Substitutions in a minibinder against a bHLH protein

The target was a bHLH domain-containing protein from Bilateria, possibly a single domain of it.

Target sequence: GFNLPGSNVKEKQSEQRMKVKSKNAAKTRRERENKEFYELAKLLPLPAAITSQLDKASIIRLTSSYLRMRAFFTDV

Starting binder: MSEEAKILKEEIAEVEAQIMALAEELGKLIKQKEEEEKKGNAEEAEEISDEIIELPRALRRKIKILEELRKKLAEAEQ

Predicted starting complex, target first:
Amino acid sequence: GFNLPGSNVKEKQSEQRMKVKSKNAAKTRRERENKEFYELAKLLPLPAAITSQLDKASIIRLTSSYLRMRAFFTDV
Amino acid sequence: MSEEAKILKEEIAEVEAQIMALAEELGKLIKQKEEEEKKGNAEEAEEISDEIIELPRALRRKIKILEELRKKLAEAEQ
Repeated sequence: GFNLPGSNVKEKQSEQRMKVKSKNAAKTRRERENKEFYELAKLLPLPAAITSQLDKASIIRLTSSYLRMRAFFTDV
Repeated sequence: MSEEAKILKEEIAEVEAQIMALAEELGKLIKQKEEEEKKGNAEEAEEISDEIIELPRALRRKIKILEELRKKLAEAEQ
């Protein structure tokens, strides 16, 4: 049961605030994550139509491969 | 080879290694986040998201440094 009406009301209000903040925080993190990978993909010599379809793992692998390839050609 | 070019090549190799290490860590975190999402562990997945946001920023900064070093090397070798 409930021990204190005022305590219970504060707990419910706190839970609702935390749930709204958690949902907004998760959305913000996802947007930030997507933006960071978008910015990383812009370094690739590929059209945006292609990079927009890449998953994050592919963006990382292509970035690493591109940088190795550029180093190799610079030495030539 | 000039002494400047030798130093630049060593710095470039170090930054390339740092980039590859960061890329490897980021790949592991993406995989871990996917695993936690499959388990239904939303809070763990969100904690990993904070690390995932930070590492691409670090990668971009190191790639910028790498590009500047490569430019200096090209100038030193002309």

All structures and outcomes described here came from a structural model and remain predictions, unverified by experiment.

According to the prediction, E46Q/S49Q/I52T/I53V made the binder no better or worse at holding the target than its parent, meaning the best design so far, here the starting sequence. On the binder's second helix, Q46 lost the salt bridge to target R29, as did the unchanged D50. The smaller T52 and V53 gave up packing against target R32, E33 and F37, while Q49 kept the hydrogen bond to E33. The contacts did not explain why these losses were tolerated, and the parent was retained.

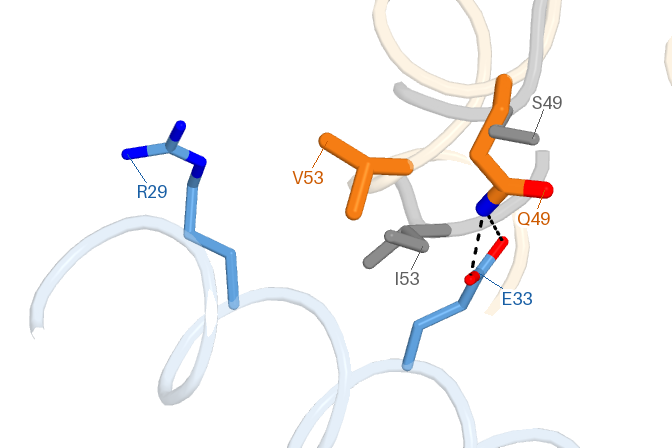
I53V and S49Q beside target R29 and E33, with old side chains in gray, new ones in orange and target residues in blue. Each close-up shows one of several predicted models, with close polar atoms joined by dashes; the description keeps to bonds found in a majority of the models.

In the E16D/E46D/L59F/L66Y variant, the predicted interaction with the target was weakened. In the parent, E46 paired with target R29 and L59 rested on target L40, while E16 and L66 only grazed the surface. The variant could not be placed reliably, so its contacts were unknown. A shorter acid at 46 or crowding at 59 may have hurt, but no single substitution could be blamed, and none was kept.

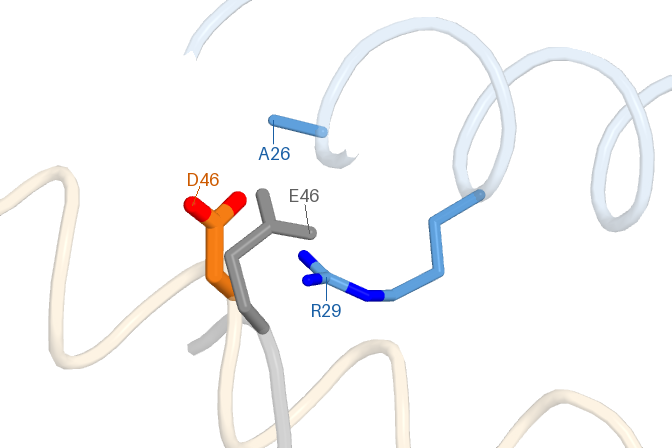
E46D with target A26 and R29.

In terms of binding the target, K33A/I53F/R60E/R70K was predicted to leave the binder far inferior to the parent. Binder K33 and R60 had formed salt bridges with target E33 and E36, respectively. No dependable arrangement emerged for the variant, but removing one positive charge and reversing another beside these acids plausibly contributed. The design was dropped.

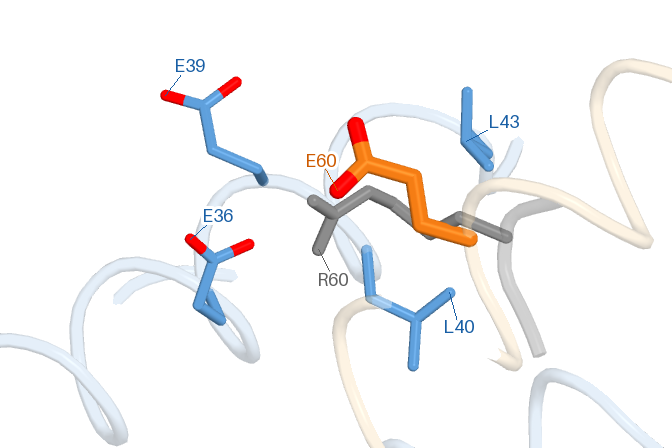
R60E with target E36, E39, L40 and L43.

The model indicated that R57Y made the binder worse at holding the target. Tyrosine still lay against target E36 but could not reproduce the arginine's salt bridge, and binder S49, I52 and I53 each lost some packing. Charge therefore seemed more useful here than an aromatic surface, and R57 stayed.

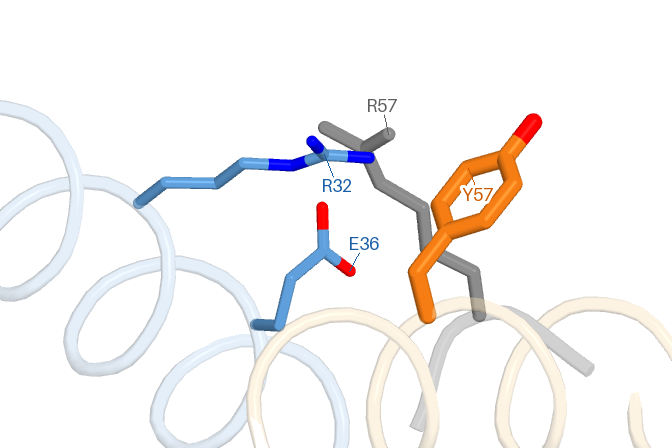
R57Y with target R32 and E36.

In the K39A variant, the computed interaction was preserved. Neither lysine nor alanine at this position in the binder's first helix made lasting contact with the target, which probably explained the indifference. The substitution was not carried forward.

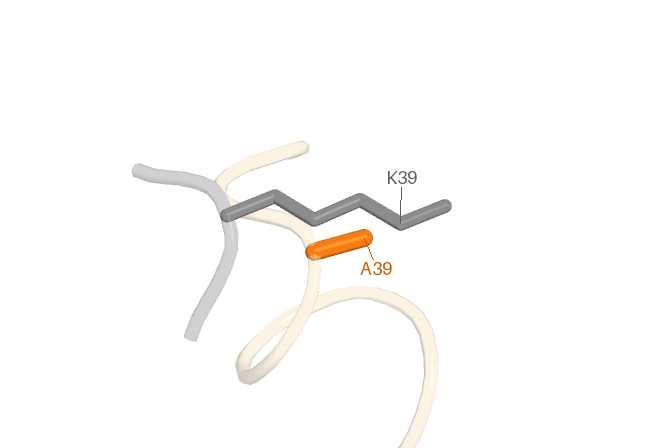
K39A, with no target residue near enough to be drawn.

For binding the target, R70F presumably put the binder on par with the parent. Binder R70 had hydrogen-bonded to the backbone of target L67 and touched A71, but it also sat near the target's own positively charged R70. Phenylalanine instead packed against target R70 and T74. Relief of repulsion and new packing may have offset the lost hydrogen bond, and the parent stood.

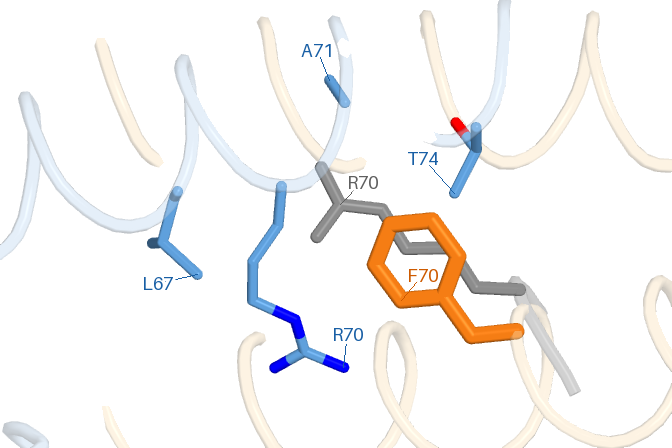
R70F with target L67, R70, A71 and T74.

According to the prediction, E16R/A23R/I53V/L59F made the binder much worse at holding the target, and it was discarded. Binder A23 had lain just within reach of target I60 and S64, and L59 against target L40. A long, charged arginine or a rigid ring might have fitted those spaces poorly, although without a trustworthy model of the complex the cause remained open.

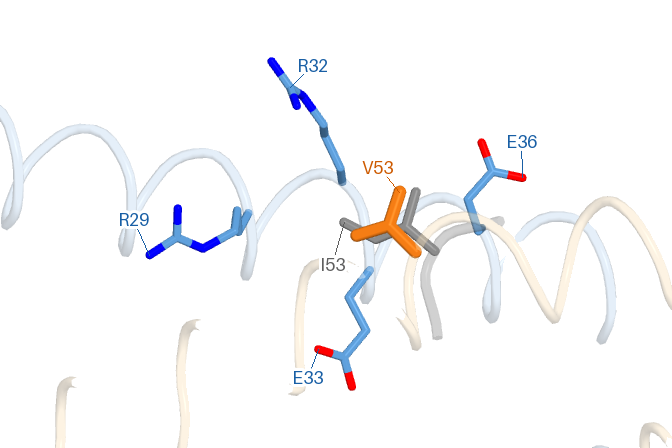
I53V with target R29, R32, E33 and E36.

In the R60F variant, the modelled interaction was weakened. Binder R60 had done two jobs, pairing its charged tip with target E36 and laying its long side chain against target E39 and L40. Phenylalanine offered bulk without charge, and the binder no longer had a well-defined placement. This single substitution suggested that the site needed a flexible, positive residue, and R60 was retained.

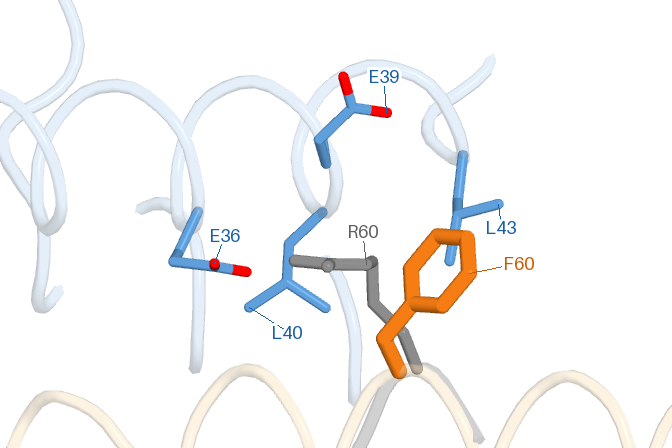
R60F with target E36, E39, L40 and L43.

In predicted binding, E16Y/L26Y/E46Y/R60E left the binder far inferior to the parent and was rejected. Binder L26 had nestled against target F37 and I60, a hydrophobic patch where tyrosine may have been too large. The substitutions also removed the charge pairings of binder E46 with target R29 and binder R60 with target E36. The new contacts could not be established, and the effects could not be separated.

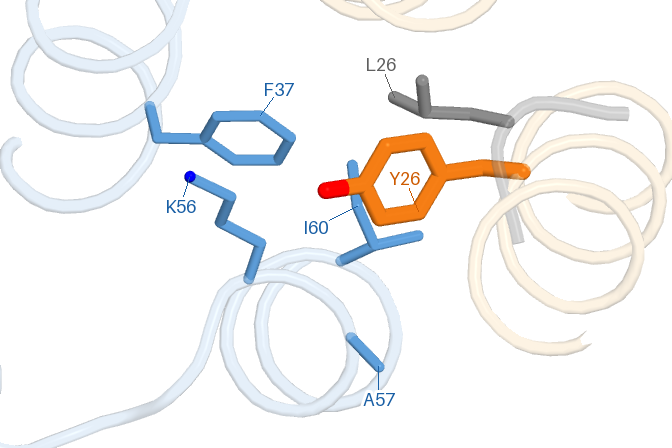
L26Y with target F37, K56, A57 and I60.

The prediction was that L66F made the binder far better at holding the target. Leucine, late in the binder's second helix, had only brushed target L67. Phenylalanine packed against target L67, R70 and A71, and binder R60 gained contact with target L43. The larger ring probably filled an underused space and buried nonpolar surface. The earlier tyrosine at this position had come with other substitutions, so it was no clean test of a ring. The L66F design became the parent.

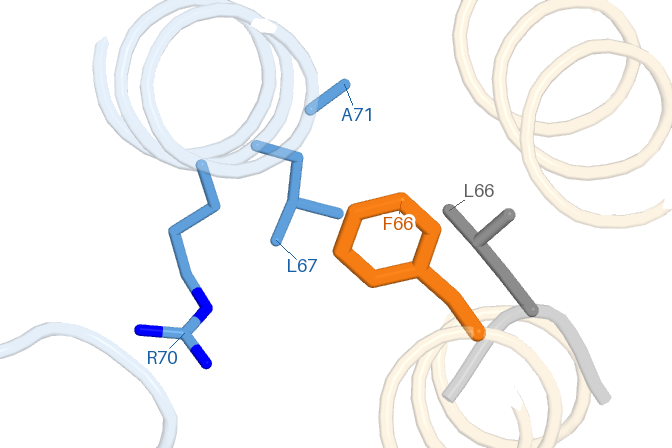
L66F with target L67, R70 and A71.

In the R70Y variant, the interaction was predicted to weaken relative to this new parent. Tyrosine kept the arginine's hydrogen bond to the backbone of target R70 and added others to the backbone of target A71 and to T74. However, binder F66 lost its packing on target A71. Disturbing that ring may have cost more than the hydrogen bonds returned, since exposed polar groups can already bond with water. R70Y was not kept.

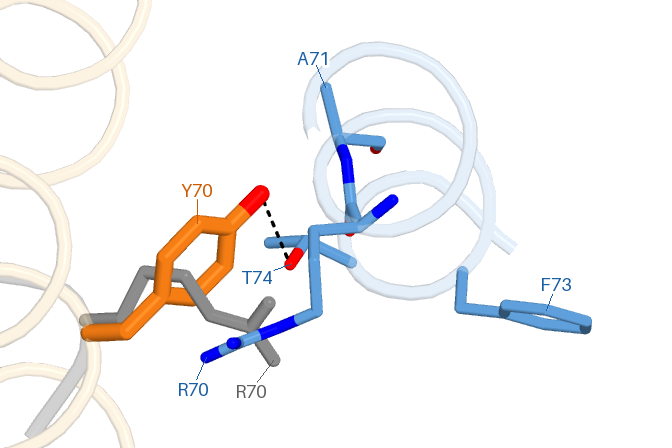
R70Y with target R70, A71, F73 and T74.

In terms of binding the target, K9L/E16L/D50N/F66L presumably made the binder inferior to the parent. L9 traded a salt bridge with target D75 for contact with F72, and L16 spread across target L67, R68, A71 and F72. Meanwhile, N50 lost the salt bridge to target R29, and L66 retained packing only on target A71. The added hydrophobic contacts apparently did not make up for the lost ring and charges, so the parent remained.

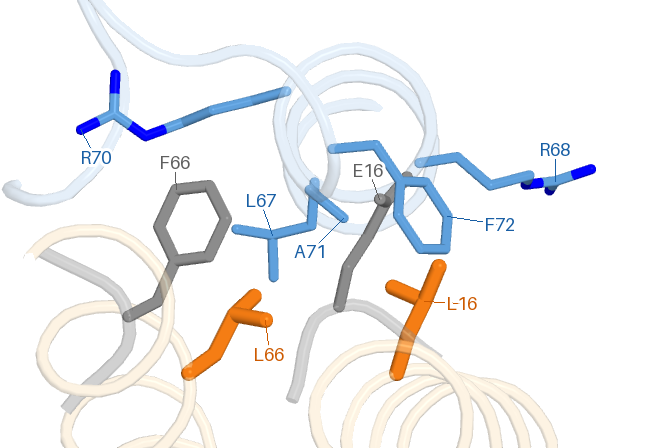
E16L and F66L with target L67, R68, R70, A71 and F72.

According to the model, I53R made the binder no better or worse at holding the target. Isoleucine had leaned on target R29, R32 and E33, whereas arginine found no stable partner, and binder R57 lost its salt bridge to target E36. The contacts did not account for the neutral result, which also cautioned against explaining R57Y by that bridge alone. I53 stayed.

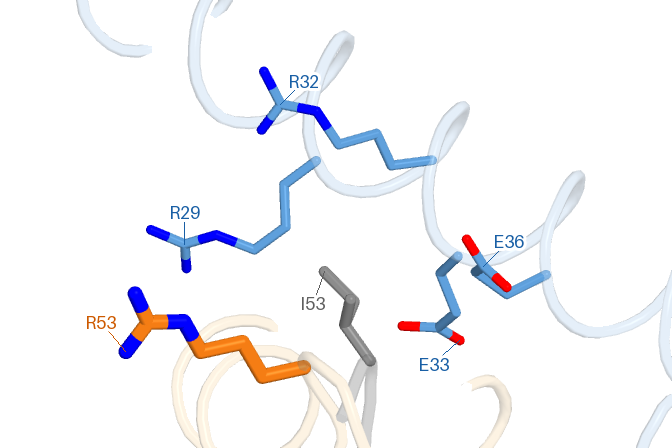
I53R with target R29, R32, E33 and E36.

In the F66A variant, the computed interaction was weakened. Alanine scarcely reached target R70 and lost the ring's packing against target L67 and A71. A new hydrogen bond from binder R70 to target T74 seemingly did not compensate. This supported the inference that position 66 needed bulk, and F66 was retained.

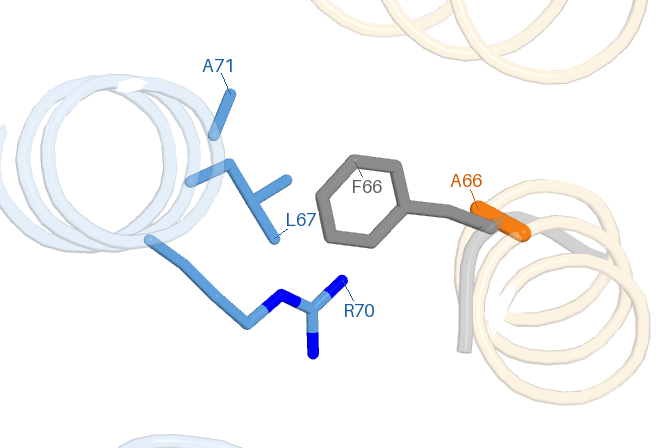
F66A with target L67, R70 and A71.

For binding the target, A23L was expected to make the binder superior to the parent. Alanine in the binder's first helix had made only glancing contact with target I60 and S64, while leucine settled against I60, T63 and S64. Binder E67 also gained a hydrogen bond to target Y66. Leucine probably filled a gap without the cost of burying a charge, which the earlier arginine might have incurred. A23L joined L66F in the parent.

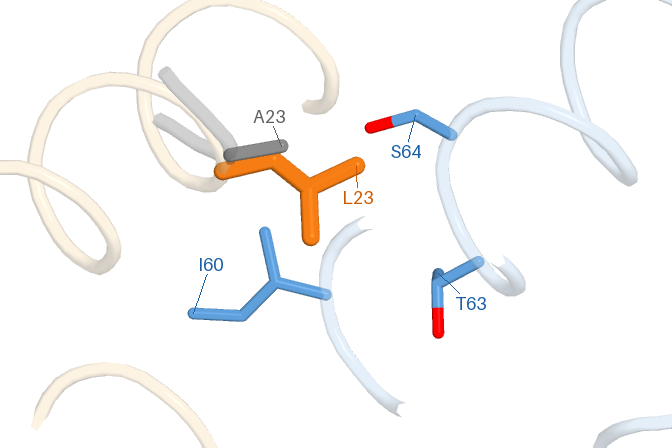
A23L with target I60, T63 and S64.

According to the prediction, P56V left the binder about as good at holding the target. Valine kept the proline's contacts with target E36 and F37 and also reached L40. Binder R60 gained a salt bridge to target E39 but lost a hydrogen bond to the backbone of E36, and binder K33 came near the like-charged target K56. These changes may have cancelled out, and the parent was unchanged.

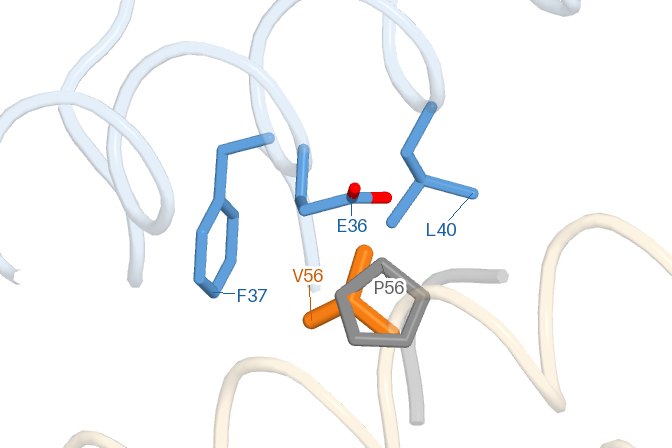
P56V with target E36, F37 and L40.

In the M20Q/I30L/P56V/R70V variant, the predicted interaction was strengthened. Where methionine had simply packed against target S64 and R68, Q20 formed hydrogen bonds to both. L30 added target I60 to that position's contacts with F37 and K56, and V56 again reached target L40. V70 rested on target T74, giving up the arginine's hydrogen bonds but removing a positive charge beside target R70. Binder L59 and R60 lost some contacts. Since P56V alone had been neutral, the gain probably involved the other substitutions or their combination, though none was isolated. All four were kept.

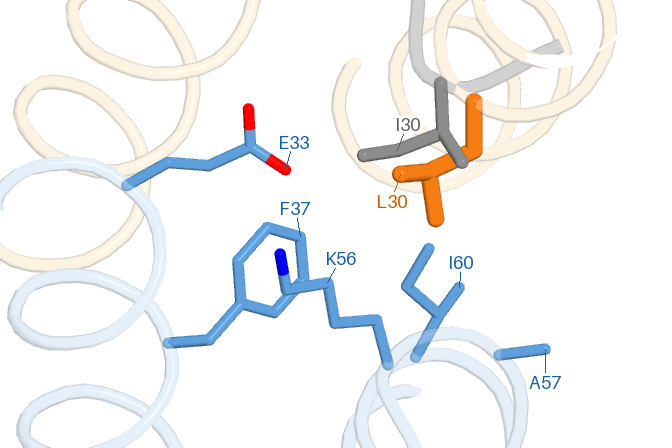
I30L with target E33, F37, K56, A57 and I60.

The best design overall thus carried M20Q/A23L/I30L/P56V/L66F/R70V. It was predicted to bind far better than the starting design, with a confidently modelled interface.

Final binder: MSEEAKILKEEIAEVEAQIQALLEELGKLLKQKEEEEKKGNAEEAEEISDEIIELVRALRRKIKIFEELVKKLAEAEQ

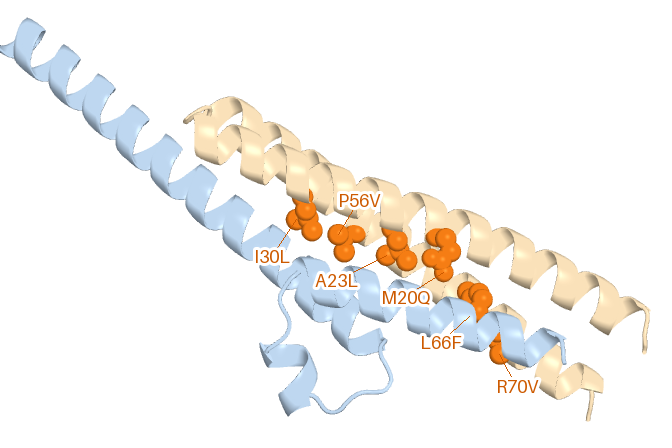
The whole final complex, with the target in pale blue, the binder in pale orange and side chains that differ from the start as orange spheres.

Taken together, the predictions favored hydrophobic side chains large enough to reach the target helix running from I60 to A71. The clearest evidence was for phenylalanine at binder position 66 and leucine at 23. Around them, binder I19, L26, L30, V56 and I63 covered the nonpolar surface formed by target F37, L40, L43, I60 and L67. A hydrogen-bonding glutamine at 20 and a small, neutral valine at 70 were favored only as part of a group, while positions 39 and 53 tolerated the single substitutions tried.

The predictions also favored complementary charges, especially arginines at binder positions 57 and 60 facing target E36 and E39. Binder K33 paired with target E33, and binder E46 and D50 with target R29, although the R29 pairings appeared dispensable in one design. The changes to avoid were shrinking binder residue 66, replacing R57 or R60 with an aromatic residue, and placing tyrosine at 70 beside F66. On the weaker evidence of combined substitutions, the predictions also disfavored an acid at 60, arginine at 23 and bulky rings at 26 or 59.